# Reading a nanobody interface through its mutations

The target is a periplasmic heavy metal sensor from Acidobacteriaceae: MGRWWDNPEVAKDLNLGNDQKQKMDDIFQQSRLKLIDLHASLQKEEAILDPLISADAPDEGKILAQIDKVAQARAELEKANARMLLSVRQVLTPDQWTKLKAARAERMAAGGPGHGGPEGPE

The starting binder is a 119-residue nanobody: QVQLQESGGGLVQAGGSLRLSCAASGFPIGFYVAGWYRQAPGKEREFVAAITDETNAIYADSVKGRFTISRDNAKNTVYLQMNSLKPEDTAVYYCAALDVLGFSNEDYWGQGTQVTVSS

The two are predicted to dock like this:
């Protein structure tokens, strides 16, 4: 977790203003709280679906209804992610946005994937 | 659930070609920096390629000129075309989608697909 706009080197490279940094701090805080709720909602709907599929006598109506709920929860999460990204994009100039994408790709190449990811071959 | 799913791996003779696909579900891949890593048994995971848009791709030196990354946003899929394969390319290949904003908890990974290049 990091607010990359707080990094002085990144802020200098993109020529970020203090007003831009403040706007991004506000977007990040509100989006993070919403994303936490939406992730939890999706996990709940997925957890409800598992035993319905595994039942000895599966109920088609209940399964299909629960699939719809999972799909809706996933759509809400995806829309919230998109709104956050679009809001940050609007704070930046087009040149700043292009530079940010290039820097992210280069960090991927130089630093590896970061934390997480699947276990490798043994 | 939000996920990436790789396909297209397999066994191929040296000099051959494979095309890997990475289908994203639950999020639009075009909002992310998508890429490929690989890991051979007993080695560290290494970067292969990354793409931000149609004209902006970065490759590891070991695959330049042989591999091409591409993205089809309408199909929500990222591809890796691997030509002139060598035994050294044998590895599990992982697709990754990293949040443009750089938040690590927004990164997504595939399960991996095995590529084996016989001599």
């Amino acid at each position: 977790m990091g607010r990359w706009w707080d990094n002085p080197e990144v802020a200098k490279d993109l020529n970020l203003g203090n007003d831009q940094k403040q706007k991004m701090d506000d977007i990040f805080q509100q989006s993070r709280l919403k994303l936490i709720d939406l992730h939890a909602s999706l996990q709940k709907e997925e957890a409800i679906l598992d035993p319905l599929i595994s039942a000895d006598a599966p109920d088609e109506g209940k399964i299909l209804a629960q699939i719809d709920k999972v799909a809706q929860a996933r759509a809400e999460l995806e829309k919230a992610n998109a709104r956050m990204l679009l809001s940050v994009r609007q704070v930046l100039t087009p040149d700043q946005w292009t530079k940010l994408k290039a820097a992210r790709a280069e960090r991927m190449a130089a630093g590896g994937p970061g934390h997480g990811g699947p276990e490798g071959p043994e | 659930q939000v996920q990436l799913q790789e396909s297209g791996g397999g066994l191929v003779q040296a000099g051959g070609s494979l095309r890997l696909s990475c289908a994203a579900s639950g999020f639009p891949i075009g909002f992310y920096v998508a890429g490929w890593y690989r890991q051979a048994p007993g080695k560290e995971r290494e970067f292969v390629a990354a793409i931000t848009d149609e004209t902006n791709a970065i490759y590891a030196d070991s695959v330049k000129g042989r591999f091409t990354i591409s993205r089809d946003n309408a199909k929500n899929t990222v591809y890796l075309q691997m030509n002139s394969l060598k035994p050294e390319d044998t590895a599990v290949y992982y697709c990754a989608a990293l949040d443009v904003l750089g938040f690590s908890n927004e990164d997504y990974w595939g399960q991996g697909t095995q590529v084996t290049v016989s001599s």

The site is largely helical, taking in target residues Glu78 to Val88 and Trp97 to Ala109, along with the target's N-terminus and glycine-rich tail. The nanobody meets it with its three binding loops, CDR1 to CDR3, and part of its framework. Numbering runs sequentially along each chain and follows no antibody scheme.

Nothing here has been measured: structures and outcomes are all computed. Each variant is built on and compared with the baseline, the best design so far.

## 1. V100I and D107F

Are V100I and D107F together positive, negative or null for affinity? Strongly positive, the prediction says, and this variant becomes the baseline.

In CDR3, Asp107 forms a salt bridge with target Arg104, whereas Phe107 lies against target Arg107, Met108 and Gly111. Binder Ile100 keeps valine's contacts with target Trp97 and Lys101, though not Leu100. Covering nonpolar surface may be worth more than the salt bridge, but the pose shifts too, and neither mutation can take sole credit.

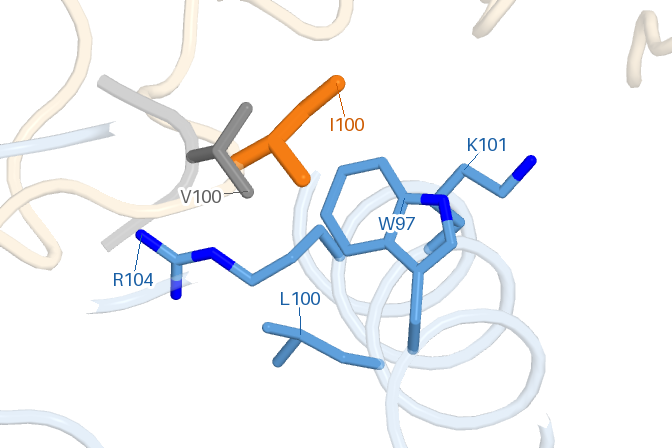
V100I beside target Trp97, Leu100, Lys101 and Arg104, with the old side chain gray, the new one orange and target residues blue. Here and below, any dashes link polar atoms that lie close in one sampled model; the text follows the consensus of the predictions, so the two can differ.

## 2. F31M and A96Y

Could F31M with A96Y give the binder a tighter hold? No, the predicted hold is far looser.

Phe31 in CDR1 rests on target Ala82, Leu85 and Leu86, while Ala96 in CDR3 only grazes target Met108. The variant cannot be placed reliably on the target, so its contacts are unknown. Losing the ring at 31 or crowding position 96 could each be responsible.

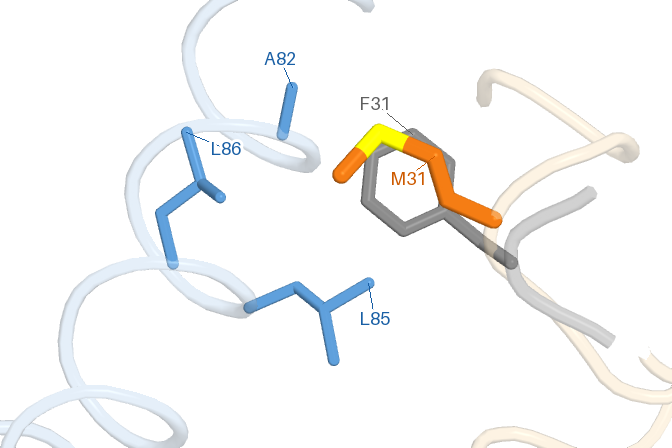
F31M with target Ala82, Leu85 and Leu86.

## 3. T52P

Does T52P strengthen the binder's grip? No, predicted binding stays roughly where it is, and Thr52 remains.

This CDR2 threonine just brushes target Lys101 and Ala105. Proline sits more snugly against both, but framework Tyr37 loses its packing against target Gly111. These small changes may cancel.

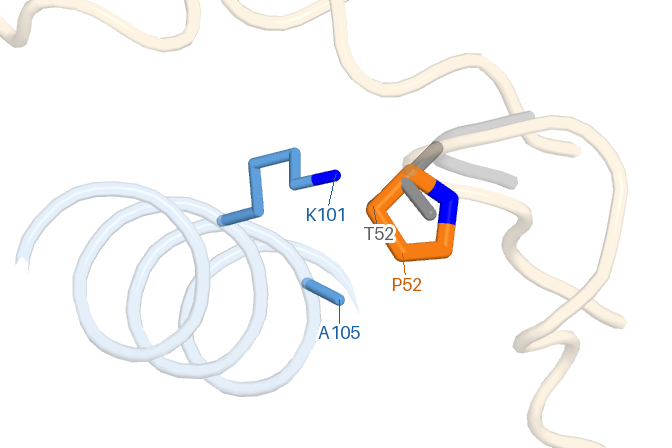
T52P next to target Lys101 and Ala105.

## 4. F27L and L98G

Does the variant carrying F27L and L98G outperform the baseline? No, it is predicted to underperform by a wide margin.

Phe27 in CDR1 spreads across target Glu78, Asn81, Ala82 and Leu85, while leucine offers only a backbone hydrogen bond to Glu78. In CDR3, Leu98 leans on target Arg104, Arg107 and Met108, but glycine scarcely reaches Arg104. Both mutations strip away packing, so either could explain the drop.

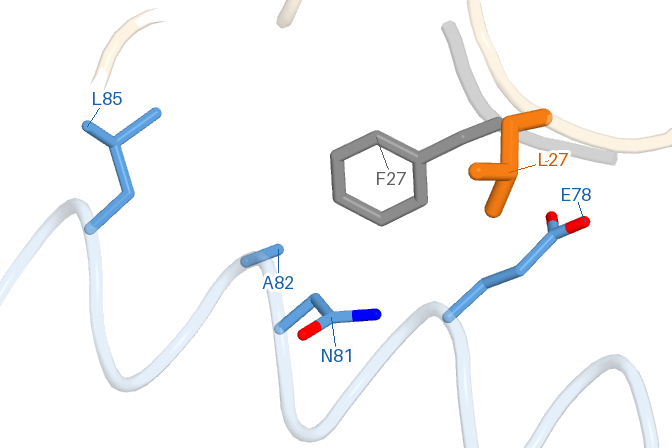
F27L with target Glu78, Asn81, Ala82 and Leu85.

## 5. F103D

Does F103D improve or worsen binding? It improves predicted binding, and Asp103 joins the baseline.

Phe103 in CDR3 touches target Arg3, Trp5, Phe28 and Met84. Aspartate keeps all but Met84, and binder Leu101 gains contact with target Val88. A smaller residue may let the loop settle, and a negative charge may suit the neighborhood of Arg3, although no salt bridge appears.

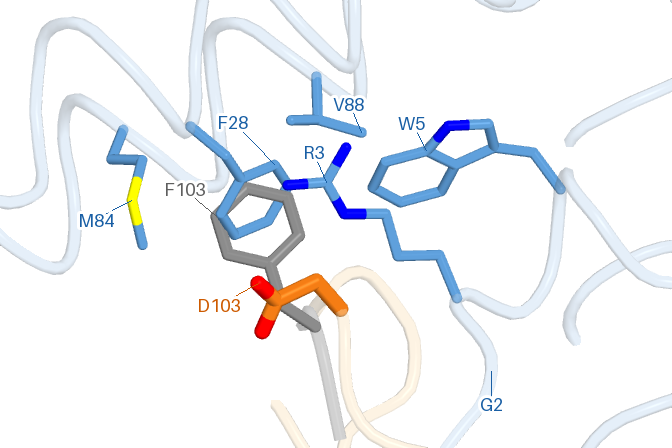
F103D among target Arg3, Trp5, Phe28, Met84 and Val88.

## 6. F107I

Would swapping the baseline for the F107I variant improve the binder? No, it is predicted to be a lateral move, so Phe107 stays.

Isoleucine covers the same target residues, Arg107, Met108 and Gly111, and preserves the backbone hydrogen bond with target His115. This CDR3 position apparently has no need for an aromatic ring when another sizeable hydrophobic side chain fills it.

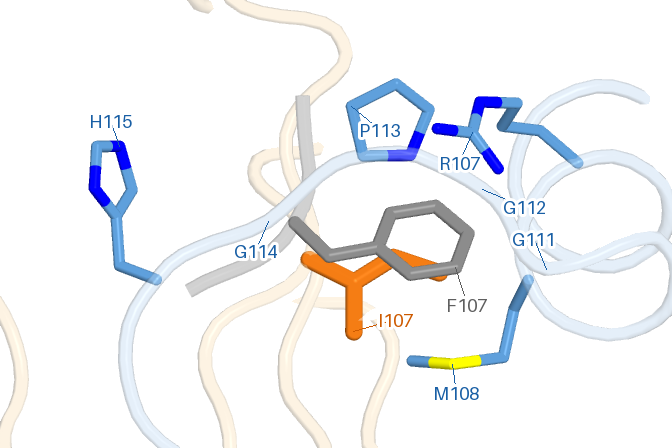
F107I beside target Arg107, Met108, Gly111 and His115.

## 7. L98R

How does L98R rate for affinity: positive, negative or null? Strongly negative, according to the prediction.

Binder Leu98 nestles against target Arg104 and Arg107, whose long side chains offer nonpolar stems beneath charged tips. An arginine here brings its own positive charge close to both, making repulsion the likely problem. Binder Ser104 also loses its backbone hydrogen bond to target Arg104.

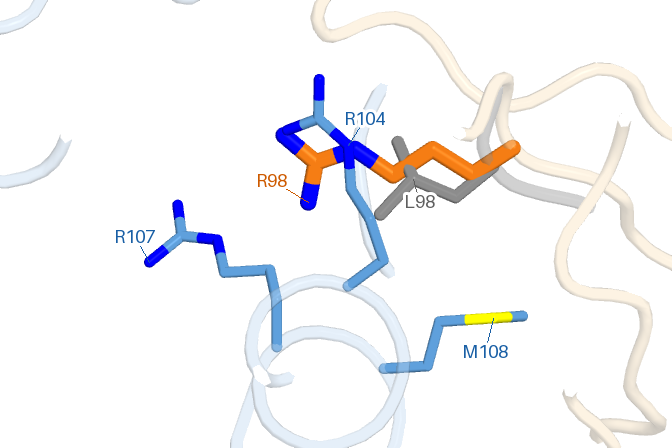
L98R with target Arg104, Arg107 and Met108.

## 8. L101F and D103N

Could L101F with D103N tighten the hold on the target? No, the modelled hold is looser.

Leu101 in CDR3 fits against target Leu85, Val88, Arg89 and Trp97. Phenylalanine retains its backbone hydrogen bond to target Trp4 but loses Val88. Meanwhile, neutral Asn103 in the binder touches Trp4 in place of target Arg3, Trp5 and Phe28. A poorer fit, the missing charge or both could be at work.

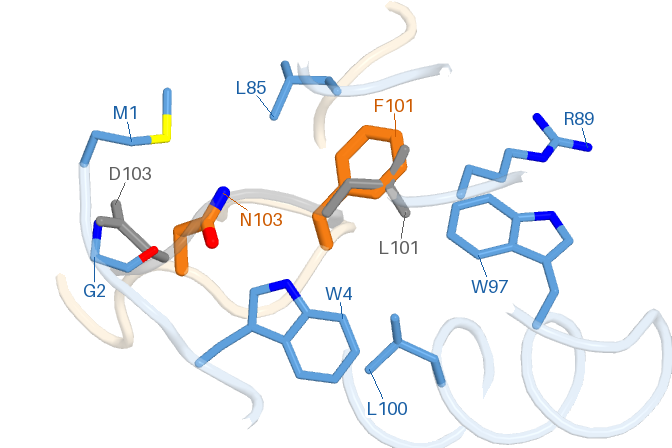
L101F and D103N with target Trp4, Leu85, Arg89 and Trp97.

## 9. T55D and N105T

Do T55D and N105T strengthen binding? No, it is predicted to become much weaker.

Position 55 in CDR2 makes no lasting target contact with either side chain. Asn105 in CDR3 hydrogen-bonds to target Arg104 and Arg107, whereas threonine only skims target Met1 and Arg107. The pose shifts, and binder Phe27 leaves target Glu78, Ala82 and Leu85. The lost hydrogen bonds are a plausible cause, though the pairing leaves that unproven.

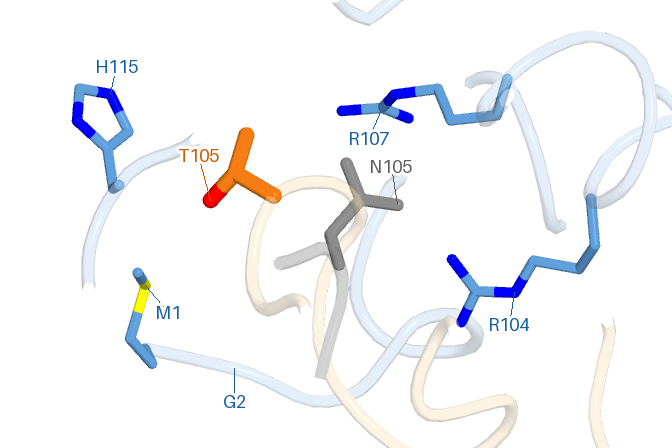
N105T with target Met1, Arg104, Arg107 and His115.

## 10. F31L and D99E

Is it fair to say that F31L with D99E beats the baseline? No, its computed binding falls far short.

Binder Leu31 fails to hold the target patch of Ala82, Leu85 and Leu86 that phenylalanine covers, and nearby Phe27 in CDR1 loses much of its packing. In CDR3, Glu99 makes the same backbone hydrogen bond to target Arg104 as aspartate. The visible damage is in CDR1, but D99E may contribute.

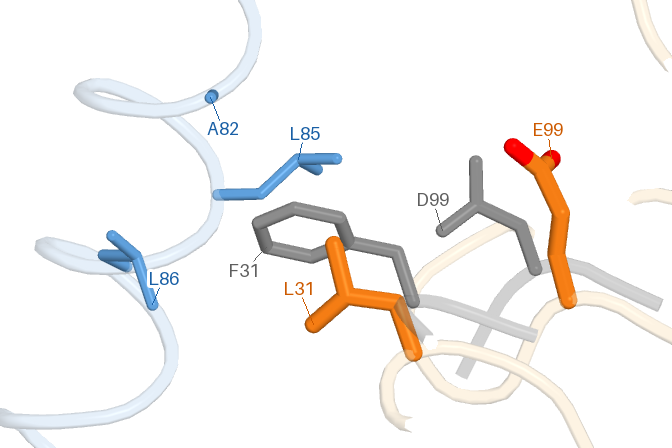
The F31L and D99E variant near target Ala82, Leu85 and Leu86.

## 11. E106M

Is binding better or worse with E106M? Worse, in the prediction.

Glu106 in CDR3 lies against His115 in the target's tail and hydrogen-bonds to it. Methionine finds no stable partner on the target, which suggests that this polar contact helps secure the tail.

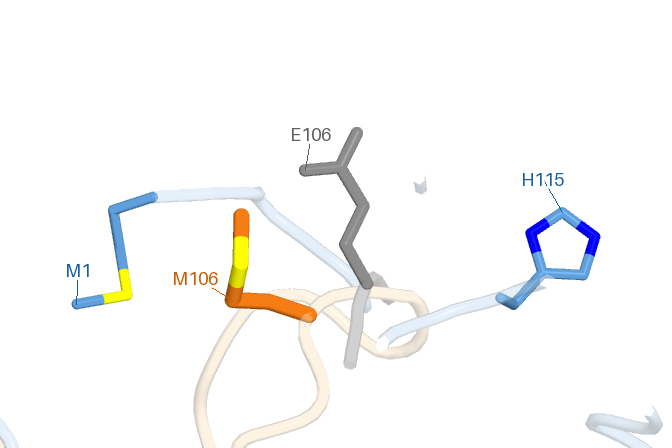
E106M with target Met1 and His115.

## 12. D99L

Would trading the baseline for the D99L variant give a better binder? Yes, an improvement is predicted, and Leu99 is carried forward.

Asp99 in CDR3 contributes a backbone hydrogen bond to target Arg104. Leucine instead reaches target Leu85, while binder Gly102 picks up a backbone bond to Arg104. The loop seems to gain hydrophobic contact while still engaging the arginine, at the price of some packing by its Leu101 and Asp103.

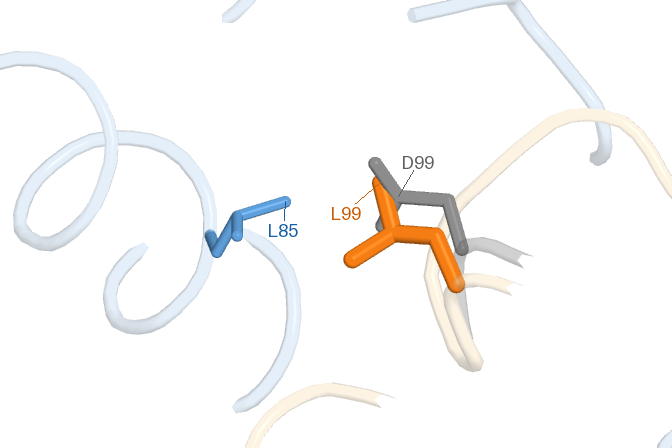
D99L beside target Leu85.

## 13. A97V and I100F

Do A97V and I100F count as positive, negative or null for affinity? The expected effect is strongly negative.

Binder position 97 makes only glancing contact with target Met108 either way. Binder Ile100 sits against target Trp97, Leu100 and Lys101, with a backbone hydrogen bond to Arg104. Phenylalanine loses that bond and contacts target Trp4, Leu85, Leu100 and Arg104. The pose shifts, and binder Phe27 loses packing. The ring may be too bulky, though A97V could share the blame.

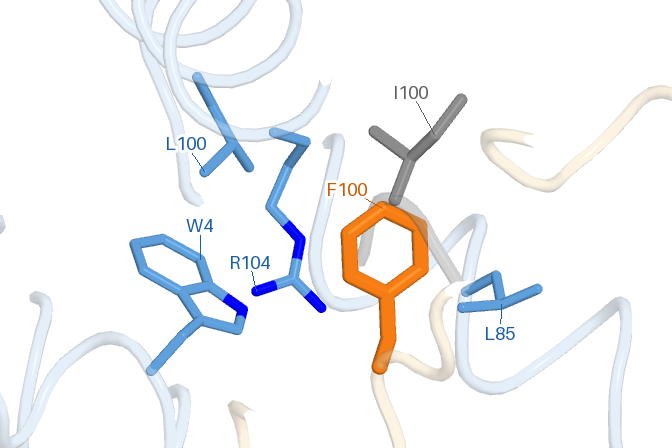
I100F with target Trp4, Leu85, Leu100 and Arg104, with the old binder overlaid on the new pose.

## 14. L101W

Might L101W give a firmer grip? No, the predicted grip is far weaker.

Binder Leu101 contacts target Trp4, Leu85, Arg89 and Trp97. Tryptophan keeps only Trp4 and Leu85 and gives up the backbone hydrogen bond to Trp4, while binder Leu99 comes off Leu85. Together with the variant containing L101F, this suggests a space better shaped for leucine than for an aromatic ring.

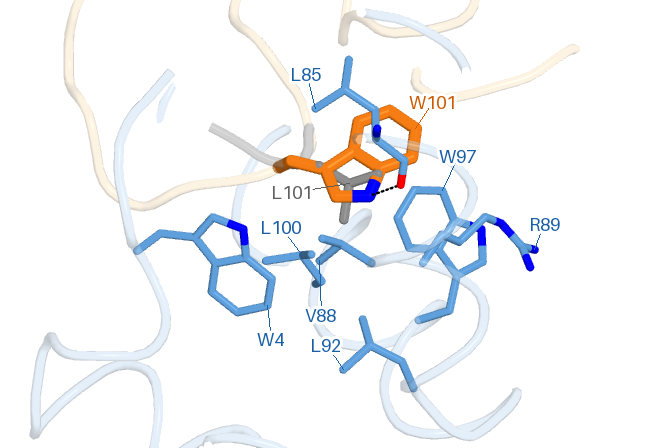
L101W among target Trp4, Leu85, Arg89 and Trp97.

## 15. V33L

Does V33L strengthen the interaction? No, computed binding is about the same, and Val33 stays.

This CDR1 valine touches target Arg104, Ala105 and Met108. Leucine loses Met108, and the salt bridge between binder Asp53 and target Lys101 disappears. The contacts do not explain why these losses cost so little.

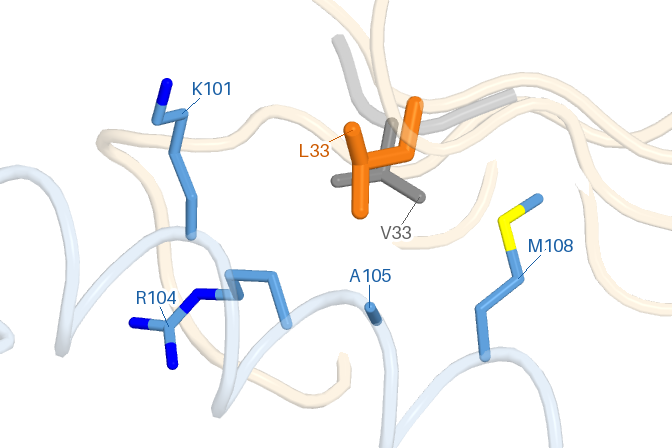
V33L with target Lys101, Arg104, Ala105 and Met108.

## 16. G26N

Is it true that the G26N variant outperforms the baseline? No, the two are predicted to be on par, so Gly26 is kept.

Glycine and asparagine alike only graze target Glu78. This CDR1 position appears to lie at the rim of the site, where the added side chain has little to do.

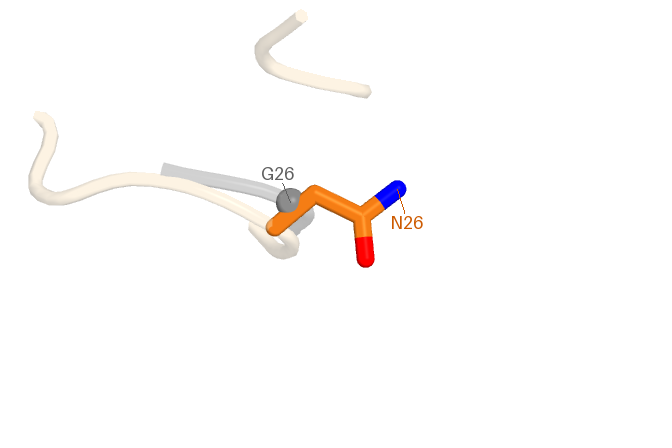
G26N, with no target residue near enough to be drawn.

## What this target wants from a binder

The best design carries D99L, V100I, F103D and D107F, all in CDR3. It is predicted to bind far better than the starting nanobody, with a confidently modelled interface.

Its sequence is: QVQLQESGGGLVQAGGSLRLSCAASGFPIGFYVAGWYRQAPGKEREFVAAITDETNAIYADSVKGRFTISRDNAKNTVYLQMNSLKPEDTAVYYCAALLILGDSNEFYWGQGTQVTVSS

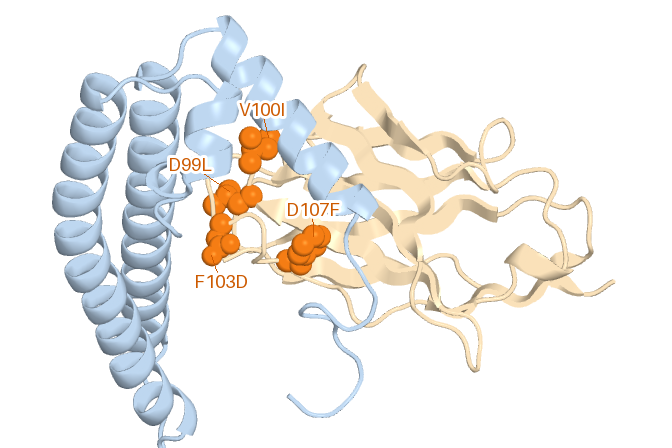
The whole final complex, with the target pale blue, the binder pale orange and side chains that differ from the start as orange spheres.

The predictions favor hydrophobic cover around target Leu85, supplied by the binder's aromatic Phe27 and Phe31 and its leucines at 99 and 101. Along the target helix from Trp97 to Met108, they favor isoleucine at binder position 100, leucine at 98, and phenylalanine or isoleucine at 107. Framework Tyr37 and Phe47 add to the cover on target Met108.

Polar residues are favored where they have suitable neighbors: binder Asp103 does better than phenylalanine near the target's N-terminus, and Glu106 better than methionine near its tail. Binder Asn105, which hydrogen-bonds to target Arg107, also looks worth keeping. The substitutions tried at binder positions 26, 33 and 52 make little predicted difference.

The clearest things to avoid in the binder are a positive charge at 98, beside the target's arginines, and tryptophan at 101. With less certainty, because the evidence comes from paired mutations, the predictions also disfavor removing the rings at 27 and 31, shrinking 98 to glycine, and adding bulk at 96, 97 or 100.